Biochemist: A glutamate sits on a strand of our target, an Actinomycetes thioesterase, flanked by an arginine and an aspartate. A nanobody is modelled against that face, with each chain numbered sequentially.

The target is: MMNAAMEQTIPPAHKMGIKVVEAGRGHGVASVPIKGNGNHFGVVYAGVQFTVAEMLGGVIALATFDPAKYYPLVKNVDIKFTGMARSDLRAEADLGEDDIARIEAEAAEKGKADFVLDAVVSDEGGQTVSVTHGLYQLRAHGR

The starting nanobody is: QVQLVESGGGLVQPGRSLRLSCAASGYTISSKRVAWYRQAPGKQRELVASISGNGYTSYADSVKGRFTISRDNGKNTVYLQMNSLKPEDTAVYYCNVPQDQYWGQGTQVTVSS

The predicted pose of the binder on its target:
């Protein structure tokens, strides 16, 4: 479902070959191939790492909150590059149950709620190559 | 100062169990992803298991069904229960918090008859 819609909803992520690997309540995983996204030294471009991590905000929100009632926006994302990205990459992030409850209650009451996601981007050997700290917002439709 | 301290390693016979602990001080790990890595002599460090802030776990294929990662947020500690140990599990085991780039000093596990 999410992967089938990606070409229409996030064309740049689709062009990078990003795939949602897992999507569930408070949890998201996406992958991106190095092919087509790196330089001739075999290092994945920084913007690609940002994209595969940043898009998890939308993935997790759609998997966690009712899309008929709410939609997500990104407000701010910090990224740190901590290793050399020399393979296909995997990004993973999670949102705890206490946070989910607060976010939904606040969005229902006030029409919006901010939330934080920390994503880890790792290479095929499991080594961390970048991390993000993202501030997102869940918004109620029509408010 | 932030410290991650692994403990619980040792010398054990094949088929036995050990439980490793990763205790954090100066830093609260309750909402953080924590991972266990291991490194055998002459080999690359490899991911063994990870646990997310909300309890989602993942494991390397070589340890699935034998190892269990868990957390006790009240003790600010993450555990690795290692059952049915094999000689190939011999390594230094490290805990790691990827988000903030913290590493422990490691604890040696040796599985030998």
């Amino acid at each position: 479902m999410m992967n089938a819609a990606m070409e229409q909803t996030i064309p740049p992520a689709h062009k990078m070959g990003i795939k949602v690997v897992e999507a569930g309540r408070g949890h998201g995983v996406a992958s991106v191939p190095i092919k087509g996204n790196g330089n001739h030294f075999g290092v994945v471009y920084a913007g690609v790492q940002f994209t595969v991590a940043e898009m998890l905000g939308g993935v997790i929100a759609l998997a966690t909150f009712d899309p008929a009632k709410y939609y997500p926006l990104v407000k701010n994302v910090d990224i740190k590059f901590t290793g050399m990205a020399r393979s296909d990459l995997r990004a993973e992030a999670d949102l705890g149950e206490d946070d989910i409850a607060r976010i939904e209650a606040e969005a229902a009451e006030k029409g919006k709620a901010d939330f934080v996601l920390d994503a880890v981007v790792s290479d095929e050997g499991g080594q961390t190559v970048s991390v993000t700290h993202g501030l997102y917002q869940l918004r109620a439709h029509g408010r | 100062q932030v410290q991650l301290v692994e403990s619980g390693g040792g010398l054990v016979q094949p088929g036995r169990s050990l439980r490793l602990s990763c205790a954090a001080s100066g830093y609260t790990i309750s909402s953080k992803r924590v991972a266990w890595y291991r490194q055998a002599p002459g080999k690359q460090r490899e991911l063994v298991a990870s646990i997310s802030g909300n309890g989602y776990t993942s494991y390397a294929d070589s340890v699935k069904g034998r190892f269990t990662i868990s957390r006790d947020n009240g003790k600010n500690t993450v555990y690795l229960q290692m059952n049915s140990l094999k000689p190939e599990d011999t390594a230094v085991y490290y805990c790691n918090v990827p988000q903030d780039q913290y590493w422990g000093q490691g604890t040696q596990v040796t599985v030998s008859s």

How do they meet?

Structural biologist: The structures and every effect on binding are computed, with nothing measured at the bench. The nanobody's CDR1 faces acidic side chains, CDR2 lies by target His27 and Asp94, and CDR3 covers the area around target Val120.

Biochemist: What happens with Arg33Thr in CDR1 and Pro98Gly in CDR3?

Structural biologist: The mutant ranks far worse. Arg33 makes a salt bridge with target Glu92, and Pro98 rests on target Val120 and Thr128. With both replaced, the nanobody cannot be placed reliably, and neither change can be singled out.

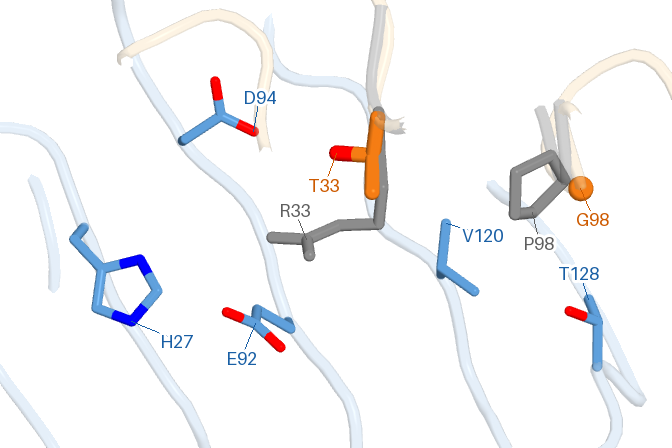
Arg33Thr and Pro98Gly on the earlier pose, with old side chains gray, new ones orange, and target residues including Glu92 and Val120 blue. Dashes in these pictures mark polar contacts in a single prediction; the text follows the consensus of the predictions, so the two can differ.

Biochemist: And Tyr56Leu in CDR2?

Structural biologist: It is predicted to weaken binding. Tyrosine lies against target His27, whereas leucine meets target Glu22 with the nanobody positioned differently. A flat ring may suit the histidine better.

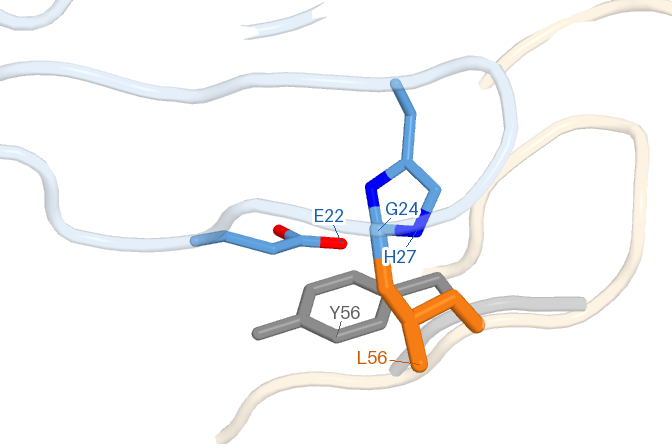
Tyr56Leu near target Glu22 and His27, with the old binder laid onto the new pose.

Biochemist: What about Ser52Gly in the same loop?

Structural biologist: The predicted effect is positive, so this becomes the parent sequence for further changes. Serine presses against target Asp94, while glycine only grazes it, and binder Asn54 loses a hydrogen bond to the target's Leu95 backbone. Those losses don't explain the gain, though the loop may benefit from extra room.

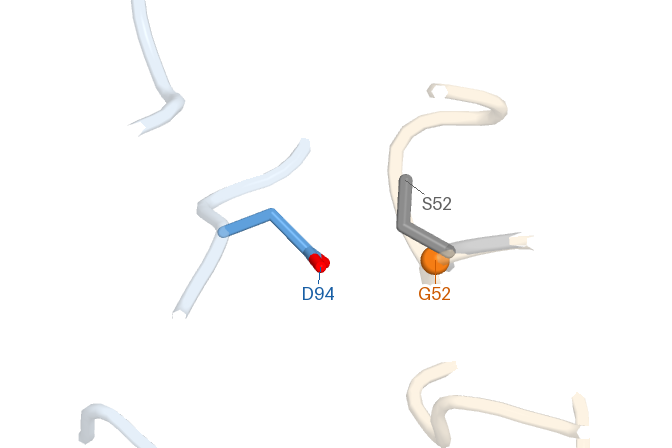
Ser52Gly beside target Asp94.

Biochemist: How does Asn54Tyr fare?

Structural biologist: It ranks worse than the parent sequence. Tyrosine reaches target Leu95, Gly96 and Asp99, hydrogen bonding to the last, but gives up asparagine's bond to the target's Gly26 backbone. The wider contact apparently doesn't replace a compact polar group near Gly26.

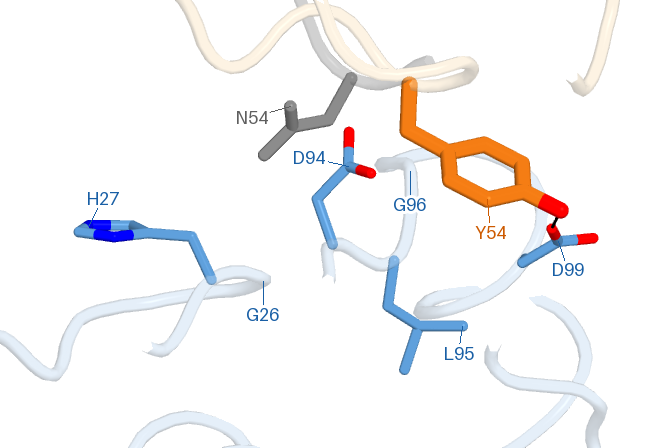
Asn54Tyr among target Gly26, Leu95, Gly96 and Asp99.

Biochemist: And next door, Gly53Trp?

Structural biologist: The predicted effect is strongly negative. Glycine's backbone hydrogen bonds to target Asp94, and with tryptophan no dependable arrangement emerges. The indole is probably too bulky for this turn.

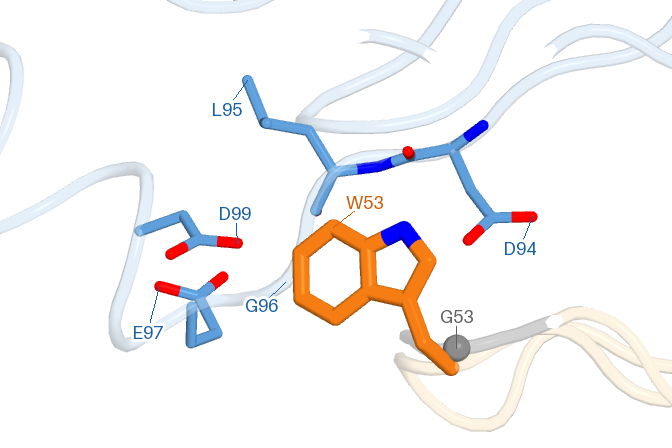
Gly53Trp laid onto the earlier pose near target Asp94, Leu95 and Gly96.

Biochemist: Suppose Arg33Tyr comes with Asp100Glu in CDR3?

Structural biologist: That pair is predicted to weaken binding greatly. In the parent sequence, Arg33 bridges both target Glu92 and Asp94; tyrosine leans on target Val120 instead. Binder Tyr56 also loses a hydrogen bond to target Glu22. Neither acid at position 100 makes a lasting contact, so I suspect the lost salt bridges, though the changes aren't separated.

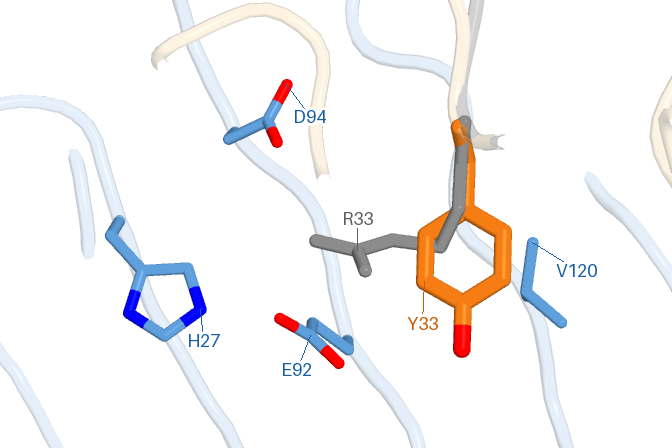
Arg33Tyr with target Glu92, Asp94 and Val120.

Biochemist: What do Pro98Leu and Asp100Ser do together?

Structural biologist: They rank far worse. Pro98 normally sits on target Val120 and Thr128, but this mutant's placement is too uncertain to read new contacts or divide the blame.

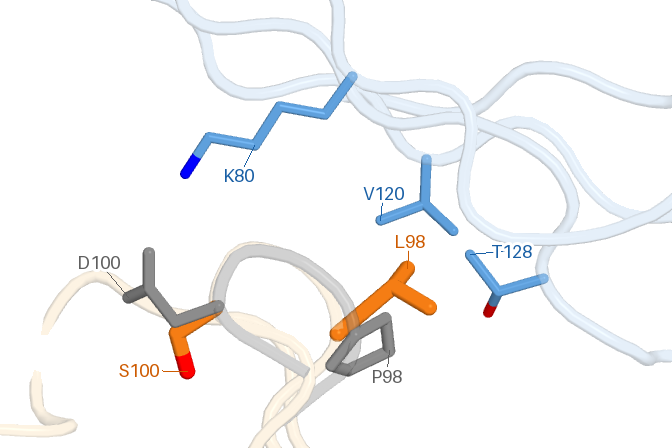
Pro98Leu and Asp100Ser laid onto the earlier pose near target Lys80, Val120 and Thr128.

Biochemist: And Lys32Arg with Arg33Gly?

Structural biologist: Predicted binding is much weaker. In the parent sequence, Lys32 pairs with target Asp118 and Arg33 with target Glu92 and Asp94, while the mutant finds no convincing position. An arginine at 32 seemingly cannot stand in for one at 33.

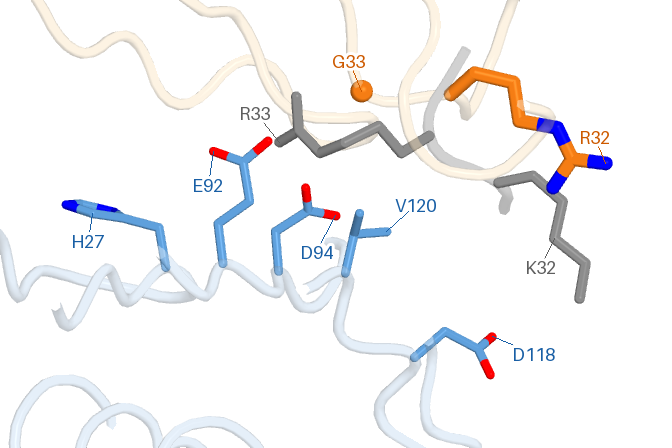
Lys32Arg and Arg33Gly with target Glu92, Asp94 and Asp118.

Biochemist: What about Arg33Leu alone?

Structural biologist: It ranks far worse, and no reliable complex is predicted. This isolates position 33. Leucine offers hydrocarbon for packing but no charge for target Glu92 and Asp94, suggesting that arginine's long, positive side chain anchors the interface.

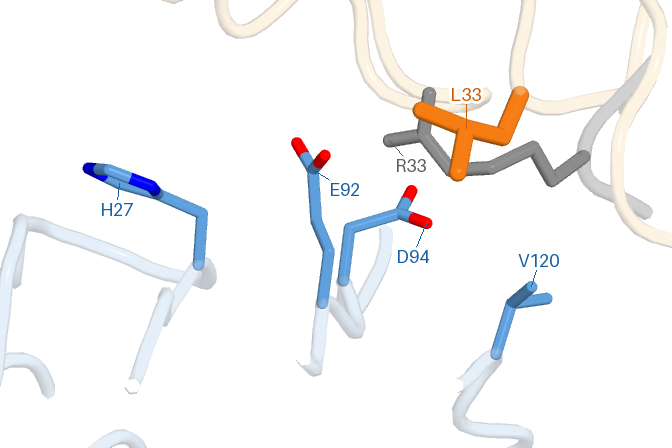
Arg33Leu facing target Glu92 and Asp94.

Biochemist: How does Gly53Tyr compare with the parent sequence?

Structural biologist: Its predicted effect is negative. Tyrosine lies along target Asp94, Leu95 and Gly96 and hydrogen bonds to the Asp94 backbone, but binder Asn54 loses its own backbone bond to that aspartate. Accommodating the ring may distort the turn.

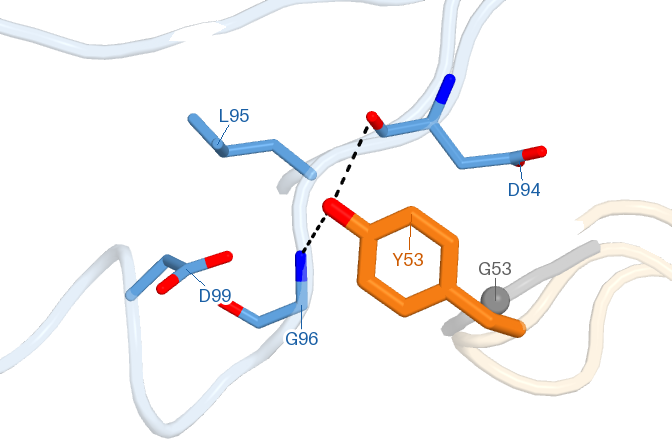
Gly53Tyr alongside target Asp94, Leu95 and Gly96.

Biochemist: What if the tyrosine goes one place earlier, as Gly52Tyr?

Structural biologist: That mutant ranks far worse. Glycine only skims target Asp94, and with the ring in its place the nanobody has no trustworthy position. Since even serine ranks below glycine here, there is probably very little space for a side chain.

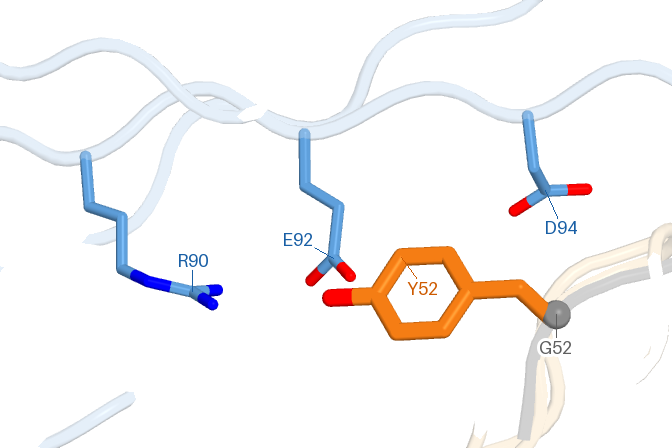
Gly52Tyr laid onto the earlier pose near target Arg90, Glu92 and Asp94.

Biochemist: And Gly53Ala with Asn54Ser?

Structural biologist: Together they are predicted to strengthen binding, and both enter the parent sequence. Ala53 just brushes target Asp94, Leu95 and Gly96. The earlier backbone hydrogen bonds give way to Ser54 bonding with Asp94 and nestling against it and target Gly26. Binder Tyr56 also comes to rest against target Glu22. Small residues seem to fit this turn, though neither change can take the credit alone.

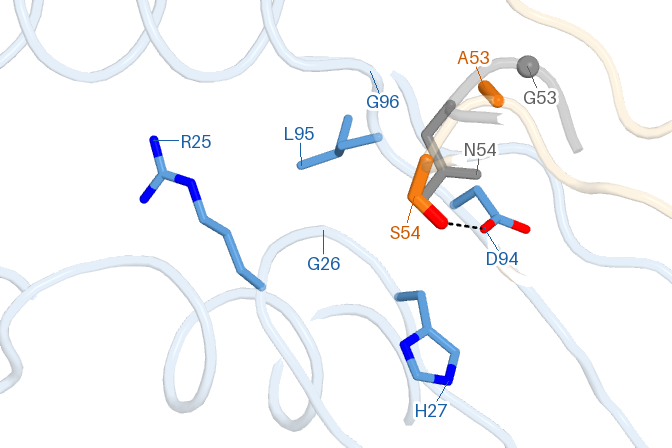
Gly53Ala and Asn54Ser near target Gly26, Asp94, Leu95 and Gly96.

Biochemist: What does Ser58Asp do, further along CDR2?

Structural biologist: It ranks better and joins the parent sequence. Serine hardly reaches target Arg90, whereas aspartate forms a salt bridge with it. The new negative charge also lies close to target Glu92, but the attraction apparently outweighs that repulsion.

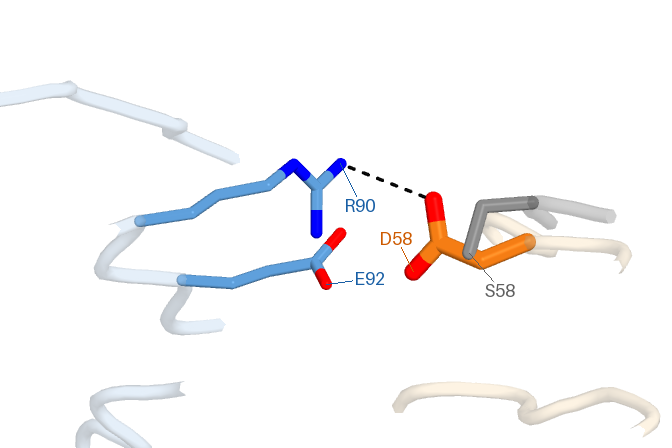
Ser58Asp beside target Arg90 and Glu92.

Biochemist: How about Arg33Ala together with Gln99Lys in CDR3?

Structural biologist: The predicted effect is strongly negative. Arg33's salt bridges disappear, as do Gln99's contacts with target Asp118 and Val131 and its hydrogen bond to the target's Thr132 backbone. The nanobody shifts toward the target's N terminus, where alanine meets Ala5 and both new residues hydrogen bond to Gln8. Losing arginine could account for this, so lysine's own effect is unknown.

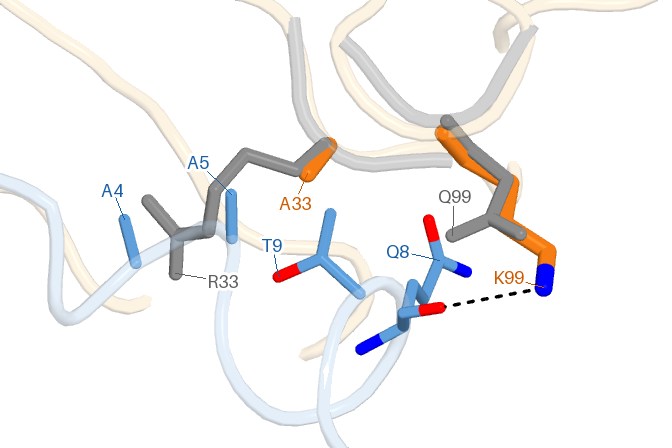
Arg33Ala and Gln99Lys near target Ala5 and Gln8, with the old binder laid onto the new pose.

Biochemist: And Pro98Leu by itself?

Structural biologist: It is predicted to weaken binding. Leucine keeps proline's contact with target Val120 but not Thr128, and its neighbours rearrange. Binder Gln99 trades target Val131 and Thr132 for Val120 and a bond to the Asp118 backbone, while binder Gln101 leaves target Thr82 to hydrogen bond with Thr128. Proline's rigid ring may hold CDR3 in a more suitable shape.

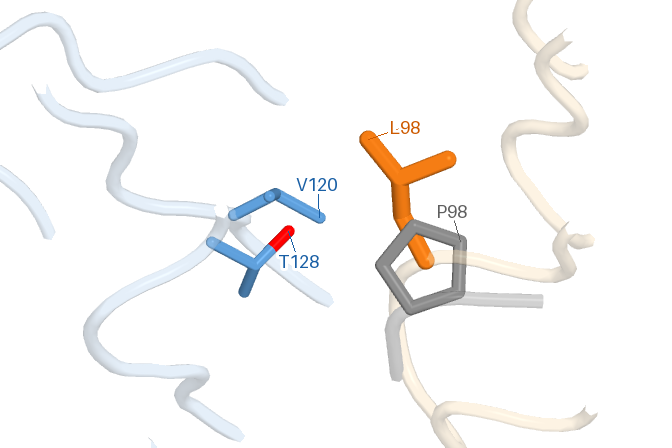
Pro98Leu with target Val120 and Thr128.

Biochemist: How does Pro98Ile compare?

Structural biologist: It ranks worse than the parent sequence. Isoleucine touches both target Val120 and Thr128, as proline does, yet binder Gln101 again loses target Thr82. That suggests proline contributes loop geometry as well as a nonpolar surface.

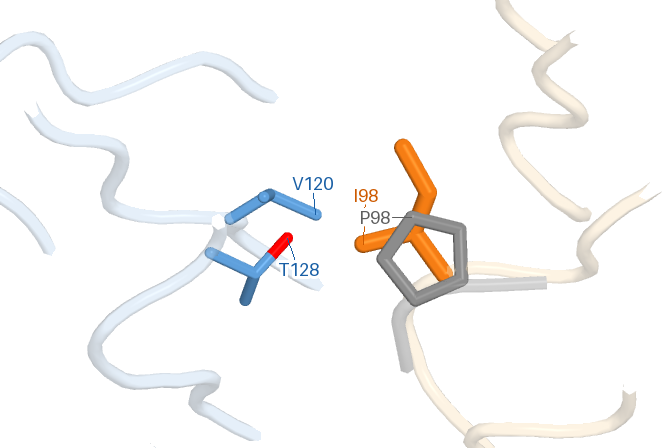
Pro98Ile with target Val120 and Thr128.

Biochemist: What happens with Tyr56Glu?

Structural biologist: Predicted binding is far weaker. Tyrosine rests on target Glu22 and His27, whereas glutamate pairs with target Arg139 in a different docking arrangement. Losing the ring and bringing an acid near Glu22 probably both disfavor the original position, and the new salt bridge doesn't make up for it.

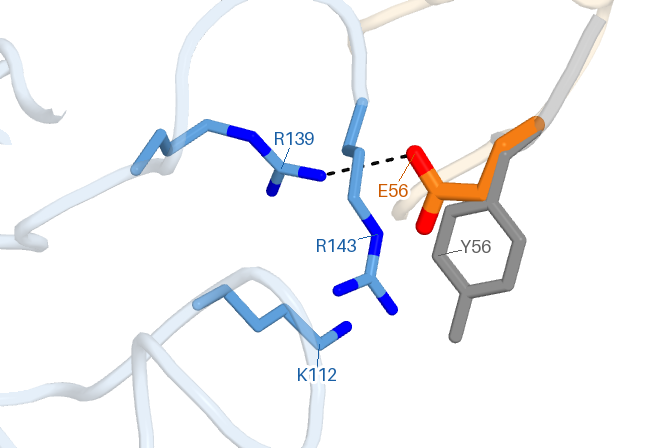
Tyr56Glu near target Lys112, Arg139 and Arg143, with the old binder laid onto the new pose.

Biochemist: Which design ranks best overall?

Structural biologist: The one carrying Ser52Gly, Gly53Ala, Asn54Ser and Ser58Asp, all in CDR2. It ranks far better than the starting nanobody, and its interface is predicted with confidence.

Its sequence is: QVQLVESGGGLVQPGRSLRLSCAASGYTISSKRVAWYRQAPGKQRELVASIGASGYTDYADSVKGRFTISRDNGKNTVYLQMNSLKPEDTAVYYCNVPQDQYWGQGTQVTVSS

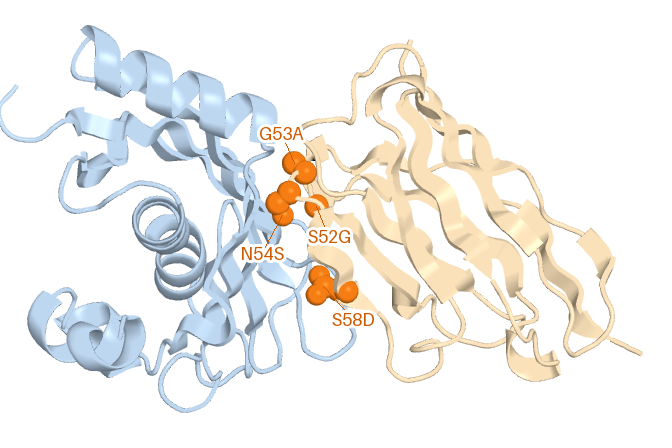
The whole final complex, with the target pale blue, the binder pale orange, and the side chains that differ from the start as orange spheres.

Biochemist: So what does this target want from a binder?

Structural biologist: The predictions favor arginine at binder position 33, bridging target Glu92 and Asp94, and aspartate at 58 facing target Arg90. In the CDR2 turn they favor small residues: glycine at 52, then alanine and serine as a pair. Position 56 does best with tyrosine against target Glu22 and His27, and position 98 with proline over target Val120 and Thr128.

The modelled interface also keeps binder Lys32 paired with target Asp118, binder Gln99 bonded to the target's Thr132 backbone, and framework residues Tyr37, Arg45 and Leu47 along target Gly126 and Gln127, though no mutant isolates their contributions. The predictions argue against removing the positive charge at 33, crowding 52 to 54 with aromatic rings, putting leucine or an acid at 56, and exchanging Pro98 for a branched hydrophobic side chain.